# Reading an Interface One Edit at a Time: A Minibinder for UspA

The target is the universal stress protein UspA from Hyphomicrobiales.

Target sequence: MYAHILIPTDGSEVAQIGVNQGLALAKKHGSKVTAVSVTEPLGGQFAFASDLWAPSESEVAAYDDTQRKIAERILAQVKTKAESMGVPIETIHVPWRLAARALVETAEARGCTLIVMSSHGRTGFDRVMLGSQTAEVLATTKLPVLVAR

Starting minibinder, the first parent sequence: RPALEINLDPKENPDLELVDREGEKRVFRLPYGDRTMWVAVHPDKGVVLVRFDATEEEFLDRVETVLN

Every structure here is a computed model, and whether an edit strengthens, weakens or preserves binding is likewise judged by computation, not measured.

## Glu5Asp

Replacing Glu5 on the binder's first strand with aspartate gives a mutant that ranks lower than the parent sequence, which is kept. In the parent, Glu5 forms a salt bridge with target Arg127 and packs against target Met129. Asp5 keeps both contacts, but binder Glu12 loses its own salt bridge with Arg127. Aspartate has the same charge on a shorter side chain, so the lost reach may be what costs here.

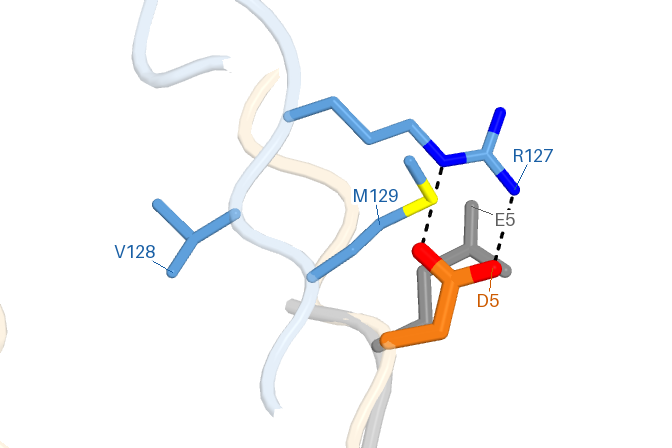
Close-up of Glu5Asp, with the old side chain in gray, the new one in orange and target residues Arg127, Val128 and Met129 in blue. Only one of the repeated predictions is pictured each time, with dashes for its possible hydrogen bonds; only those that persist from model to model count as bonds in the text.

## Glu5Ile

With isoleucine at the same position, predicted binding is greatly reduced, and the parent sequence stays. Glu5 offers a negative charge to target Arg127; isoleucine has none to offer. The model does not place this mutant reliably on the target, so there are no new contacts to interpret. Losing the charge is a likely reason for the drop.

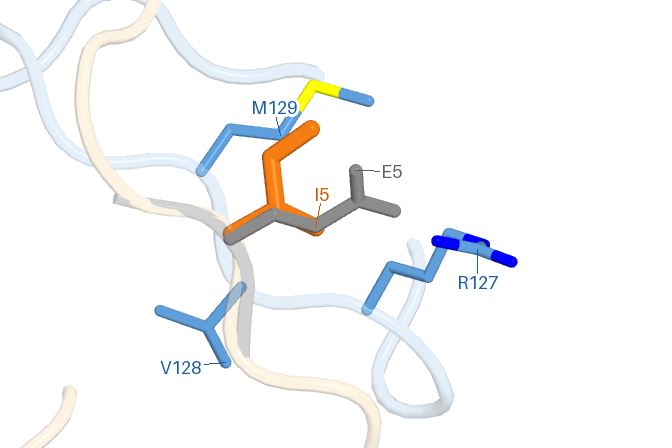
Close-up of Glu5Ile beside target residues Arg127, Val128 and Met129.

## Pro43Trp

Exchanging Pro43, in the loop before strand 5, for tryptophan makes a far poorer predicted binder, so the edit is dropped. Pro43 rests on target Phe125, and Trp43 does too. Elsewhere, the backbone hydrogen bond from binder Lys45 to target Gln21 disappears, as does the packing of binder Val48 on Phe125. The much larger side chain may disturb its neighbors.

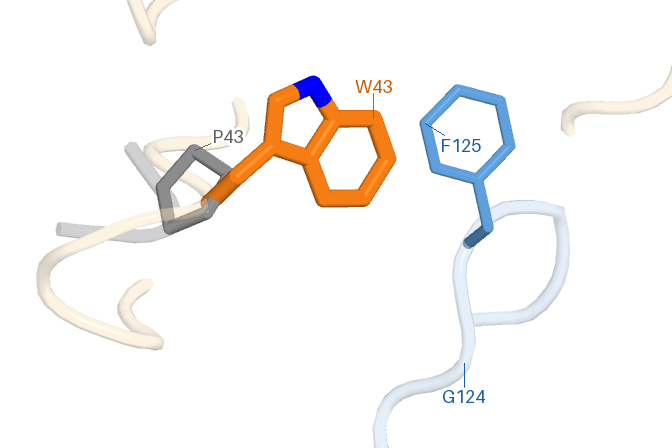
Close-up of Pro43Trp beside target residues Gly124 and Phe125.

## Leu8Trp

Leu8 lies in the loop just after strand 1, and putting tryptophan there is predicted to diminish binding sharply. The parent sequence remains. Leu8 pairs backbone to backbone with target Asp126 and packs on it. Trp8 keeps that pairing and also reaches target Arg127, Val128 and Arg149, while Val48 loses its packing on Phe125. More contact does not bring a better ranking, perhaps because the bulky ring fits poorly.

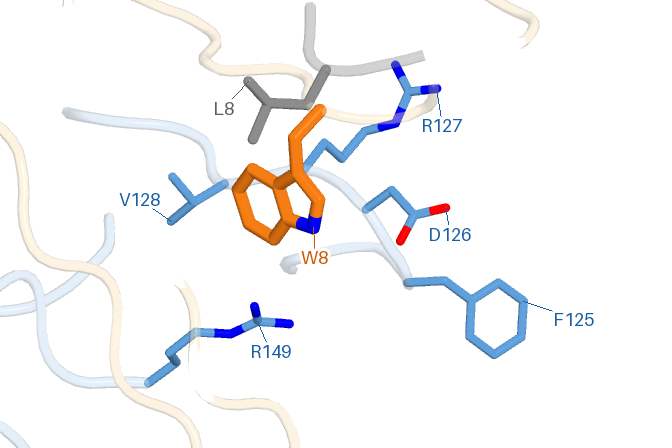
Close-up of Leu8Trp with target residues Phe125, Asp126, Arg127, Val128 and Arg149.

## Arg51Asn

Predicted binding is essentially unchanged when Arg51, on strand 5, becomes asparagine, and the edit is not carried forward. The arginine side chain hydrogen-bonds to the backbone of target Lys142 and packs on target Pro144. Asn51 does both as well. It is polar like arginine, though smaller and uncharged, which suggests that the positive charge matters little here.

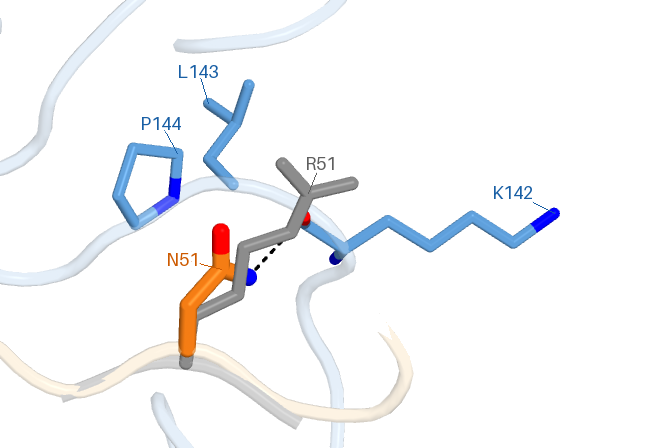
Close-up of Arg51Asn at target residues Lys142, Leu143 and Pro144.

## Val47Asp

An aspartate in place of Val47 on strand 5 leaves the mutant ranked about level with the parent sequence, which is retained. Val47 packs on target Leu146. Asp47 gives up that apolar contact and instead hydrogen-bonds to target Gln21 and to the backbone of target Arg149. Binder Val41 and Pro43 also lose their packing on Phe125. The new polar contacts may roughly offset the losses.

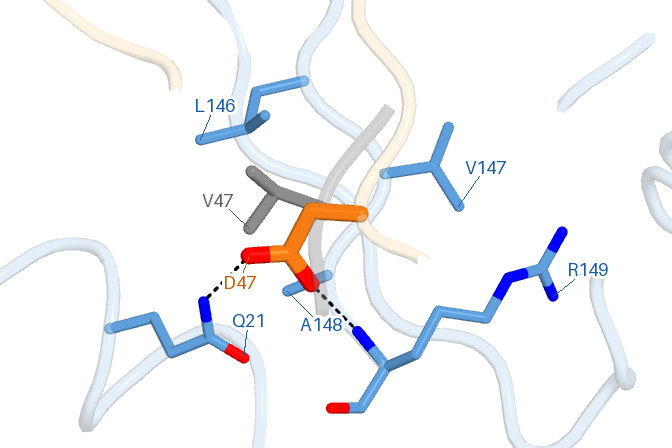
Close-up of Val47Asp with target residues Gln21, Leu146, Val147, Ala148 and Arg149.

## Asn7Gln

Lengthening Asn7, on strand 1, to glutamine produces a mutant that ranks far lower, and the parent sequence stands. Asn7 makes only slight contact with target Asp126 and Arg127, and Gln7 makes no more. The one listed loss is Val48's packing on Phe125. These contacts do not account for so large a drop.

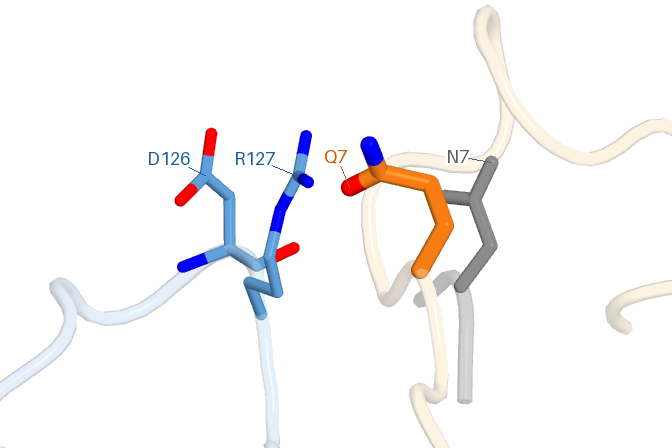
Close-up of Asn7Gln beside target residues Asp126 and Arg127.

## Pro43Tyr

Tyrosine at position 43 is a poorer predicted binder than proline, so Pro43 is kept. Tyr43 still packs on target Phe125 and adds a hydrogen bond to that residue's backbone. Against this, three contacts vanish: Arg35 to the backbone of target Ala139, Val41 on Phe125, and the backbone of Lys45 to Gln21. The local gain may not make up for losses around it.

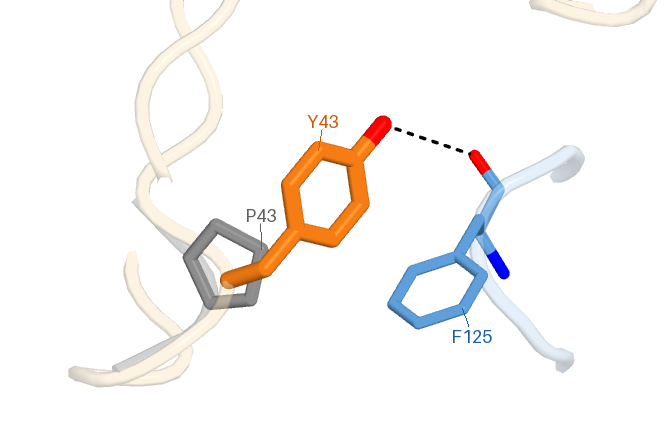
Close-up of Pro43Tyr beside target residue Phe125.

## Leu8Asp

Predicted binding falls steeply when Leu8 becomes aspartate, and the edit is rejected. Asp8 preserves the backbone pairing with target Asp126 and still packs against it. It does, however, set a negative charge beside a target residue that is negative too. Repulsion between like charges, along with the loss of an apolar side chain, is a plausible cause.

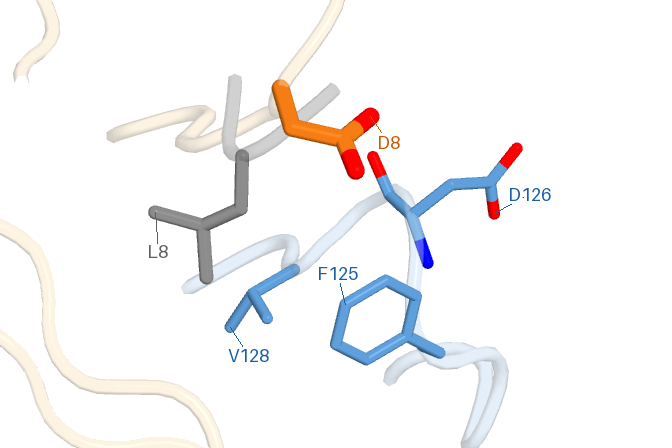
Close-up of Leu8Asp with target residues Phe125, Asp126 and Val128.

## Leu8Ala

Cutting Leu8 back to alanine also yields a much lower-ranked mutant, leaving the parent sequence in place. Ala8 retains both the backbone pairing with target Asp126 and the packing on it, and no other contact changes. Alanine is apolar like leucine but much smaller, so the missing bulk is the likeliest reason.

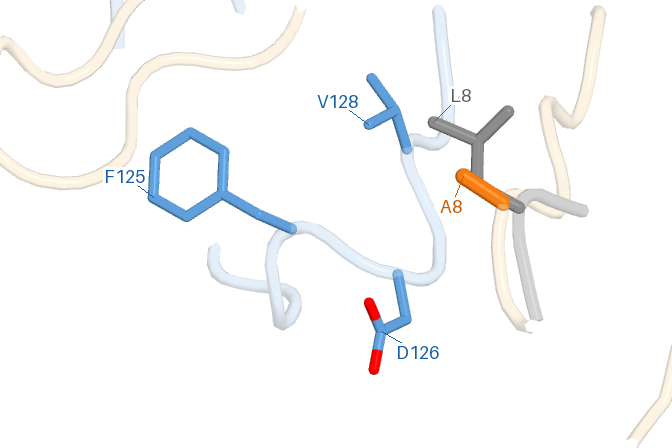
Close-up of Leu8Ala with target residues Phe125, Asp126 and Val128.

## Thr65Val

Thr65 sits on the binder's helix, and changing it to valine is predicted to weaken binding severely. The parent sequence is unchanged. The hydrogen bond to target His29 comes from the backbone of residue 65, and it survives the edit. Binder Arg1 and Ala3 even gain packing, while Lys45 loses its bond to Gln21 and Val48 its contact with Phe125. Valine lacks threonine's polar hydroxyl, but the contacts do not show why that should matter so much.

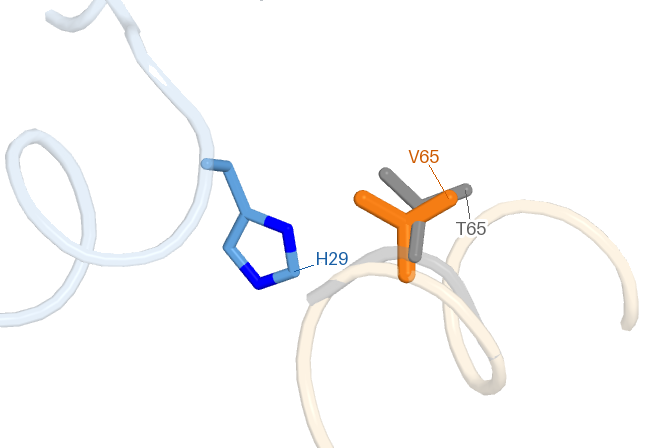
Close-up of Thr65Val beside target residue His29.

## Asn7Asp

Aspartate at position 7 ranks lower than asparagine, and the parent sequence is kept. Asn7 hardly meets the target, whereas Asp7 forms a salt bridge with Arg127. At the same time, Glu12 loses its salt bridge with that same arginine, and both Val41 and Val48 stop packing on Phe125. The new negative charge may simply compete for a partner already in use.

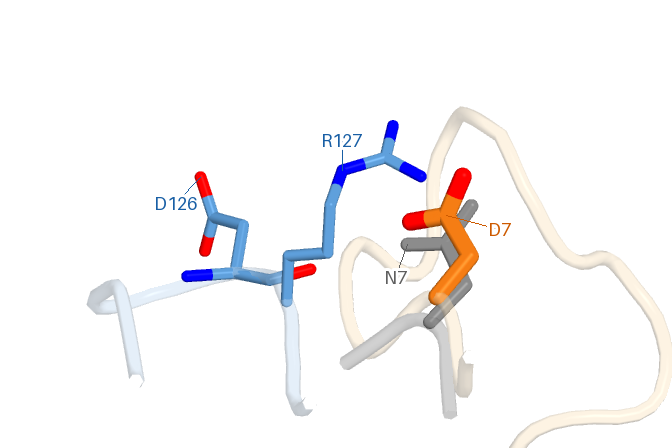
Close-up of Asn7Asp beside target residues Asp126 and Arg127.

## Pro43Leu

Leucine in place of Pro43 is a far poorer predicted binder, and proline remains. Leu43 still packs on target Phe125, so the apolar contact itself is not lost. What goes is nearby: the backbone bond from Lys45 to Gln21, and the backbone pairing of Gly46 with target Arg149. Proline's rigidity may help hold this loop in place.

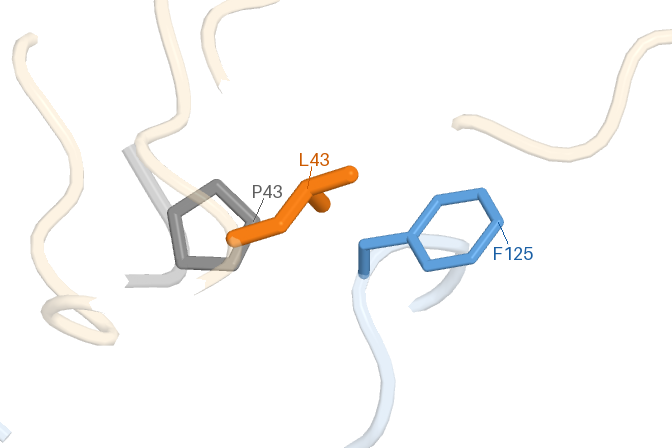
Close-up of Pro43Leu beside target residue Phe125.

## Arg62Glu

Reversing the charge at position 62, on the helix, gives a mutant that ranks higher than the parent sequence. It becomes the new parent. Arg62 hydrogen-bonds to the backbone of target Thr113 and packs on target Pro144. Glu62 drops the hydrogen bond, keeps Pro144 and adds packing on target Met1. Binder Arg1 and Ala3 also gain packing, on target Glu136 and Gly131. No new salt bridge appears, so the contacts only partly explain the gain.

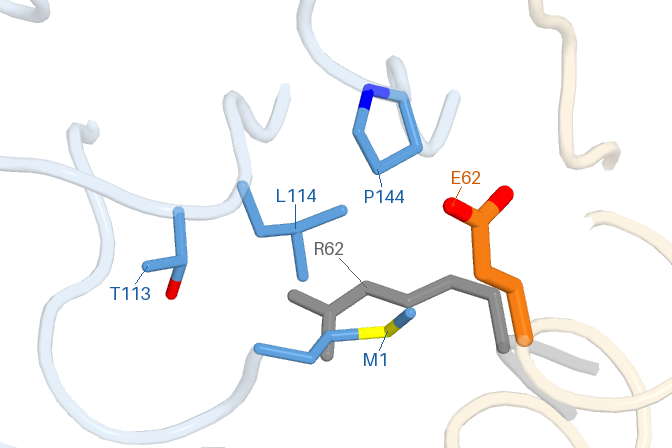
Close-up of Arg62Glu with target residues Met1, Thr113, Leu114 and Pro144.

## Arg51Gln

Tested in the Glu62 parent, glutamine at position 51 makes no clear difference to predicted binding, and Arg51 stays. In this parent, Arg51 packs on target Pro144. Gln51 does so too, while adding packing on target Leu143 and a hydrogen bond to the backbone of Lys142. As with asparagine, an uncharged polar side chain seems to serve about as well as arginine.

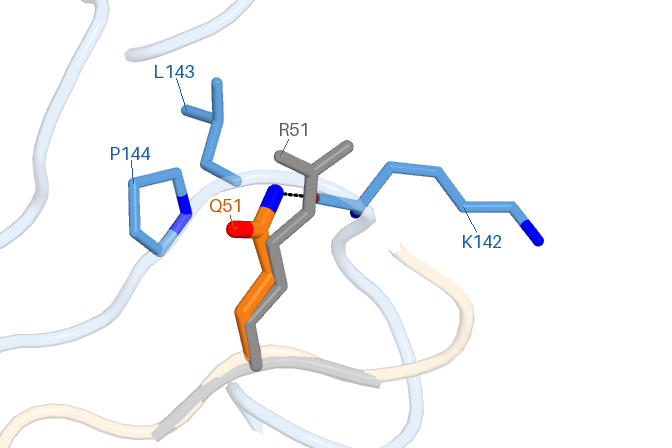
Close-up of Arg51Gln at target residues Lys142, Leu143 and Pro144.

## Val48Tyr

Swapping Val48, on strand 5, for tyrosine leaves the ranking about where it was, and the edit is not adopted. Val48 packs on target Phe125 and Val128 and pairs through its backbone with target Val147. Tyr48 keeps all of this, spreads onto Arg127, Val147 and Arg149, and hydrogen-bonds to Arg149 and to the backbone of Arg127. Those extra contacts bring no predicted benefit, and the model does not show what cancels them.

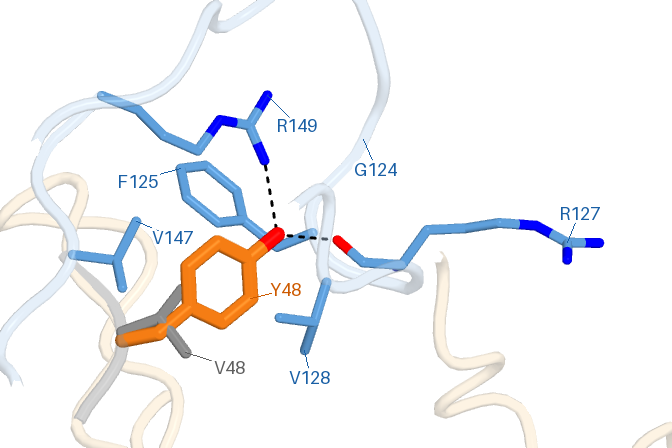
Close-up of Val48Tyr with target residues Gly124, Phe125, Arg127, Val128, Val147 and Arg149.

## Phe52Leu

Trading Phe52, at the end of strand 5, for leucine is predicted to boost binding, and this mutant becomes the parent sequence. Phe52 packs on target Leu138, and so does Leu52; no other contact changes. Both side chains are apolar, so the smaller, non-aromatic one may simply suit this spot better.

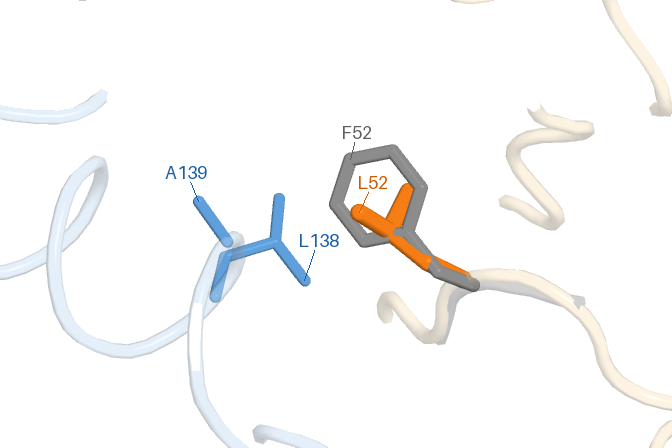
Close-up of Phe52Leu beside target residues Leu138 and Ala139.

## The final sequence

The best-ranked design carries two edits, Arg62Glu and Phe52Leu, and ranks higher than the starting minibinder.

Final minibinder: RPALEINLDPKENPDLELVDREGEKRVFRLPYGDRTMWVAVHPDKGVVLVRLDATEEEFLDEVETVLN

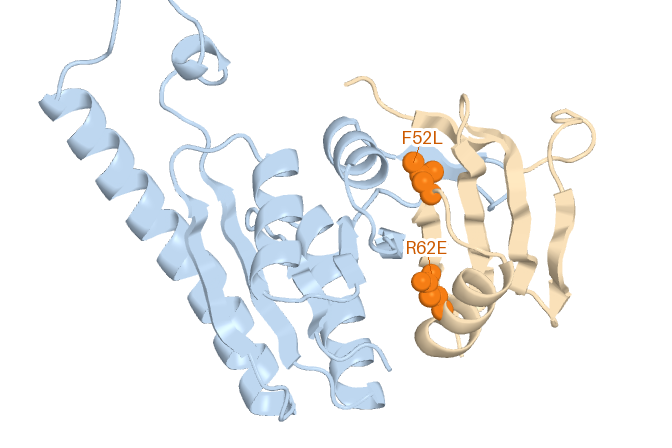
The whole final complex, with the target in pale blue, the binder in pale orange and the side chains that differ from the start as orange spheres.

## What this target wants from a binder

The predictions favor a binder whose strands 1 and 5 pair with the target's exposed strand edges. In the final model, Leu4 and Ile6 pair with target Leu130 and Val128, while Gly46, Val48 and Val50 pair with Arg149, Val147 and Val145. None of these pairings was tested directly.

Next to target Arg127, position 5 favors a negative side chain of glutamate's length: aspartate ranks lower and isoleucine far lower. More negative charge nearby is not automatically useful, as Asn7Asp shows. Asparagine is the best residue tried at position 7, although its few contacts do not say why.

Position 8 favors leucine. Tryptophan, aspartate and alanine all rank far lower, which points to a medium-sized apolar side chain. Position 43, against target Phe125, favors proline over tryptophan, tyrosine and leucine, even though all of them still touch that phenylalanine. Threonine is preferred to valine at position 65, for reasons that remain unclear.

Other positions are more tolerant. Position 51 accepts arginine, asparagine or glutamine, position 47 accepts valine or aspartate, and position 48 accepts valine or tyrosine, all with little predicted change. On the helix, glutamate is favored over arginine at position 62; facing target Leu138, leucine is favored over phenylalanine at position 52. Each of those two preferences rests on a single comparison.

The main thing to avoid is judging an edit by its new contacts alone. Leu8Trp, Pro43Tyr and Asn7Asp all gain contacts with the target and still rank lower, while Phe52Leu gains none and ranks higher.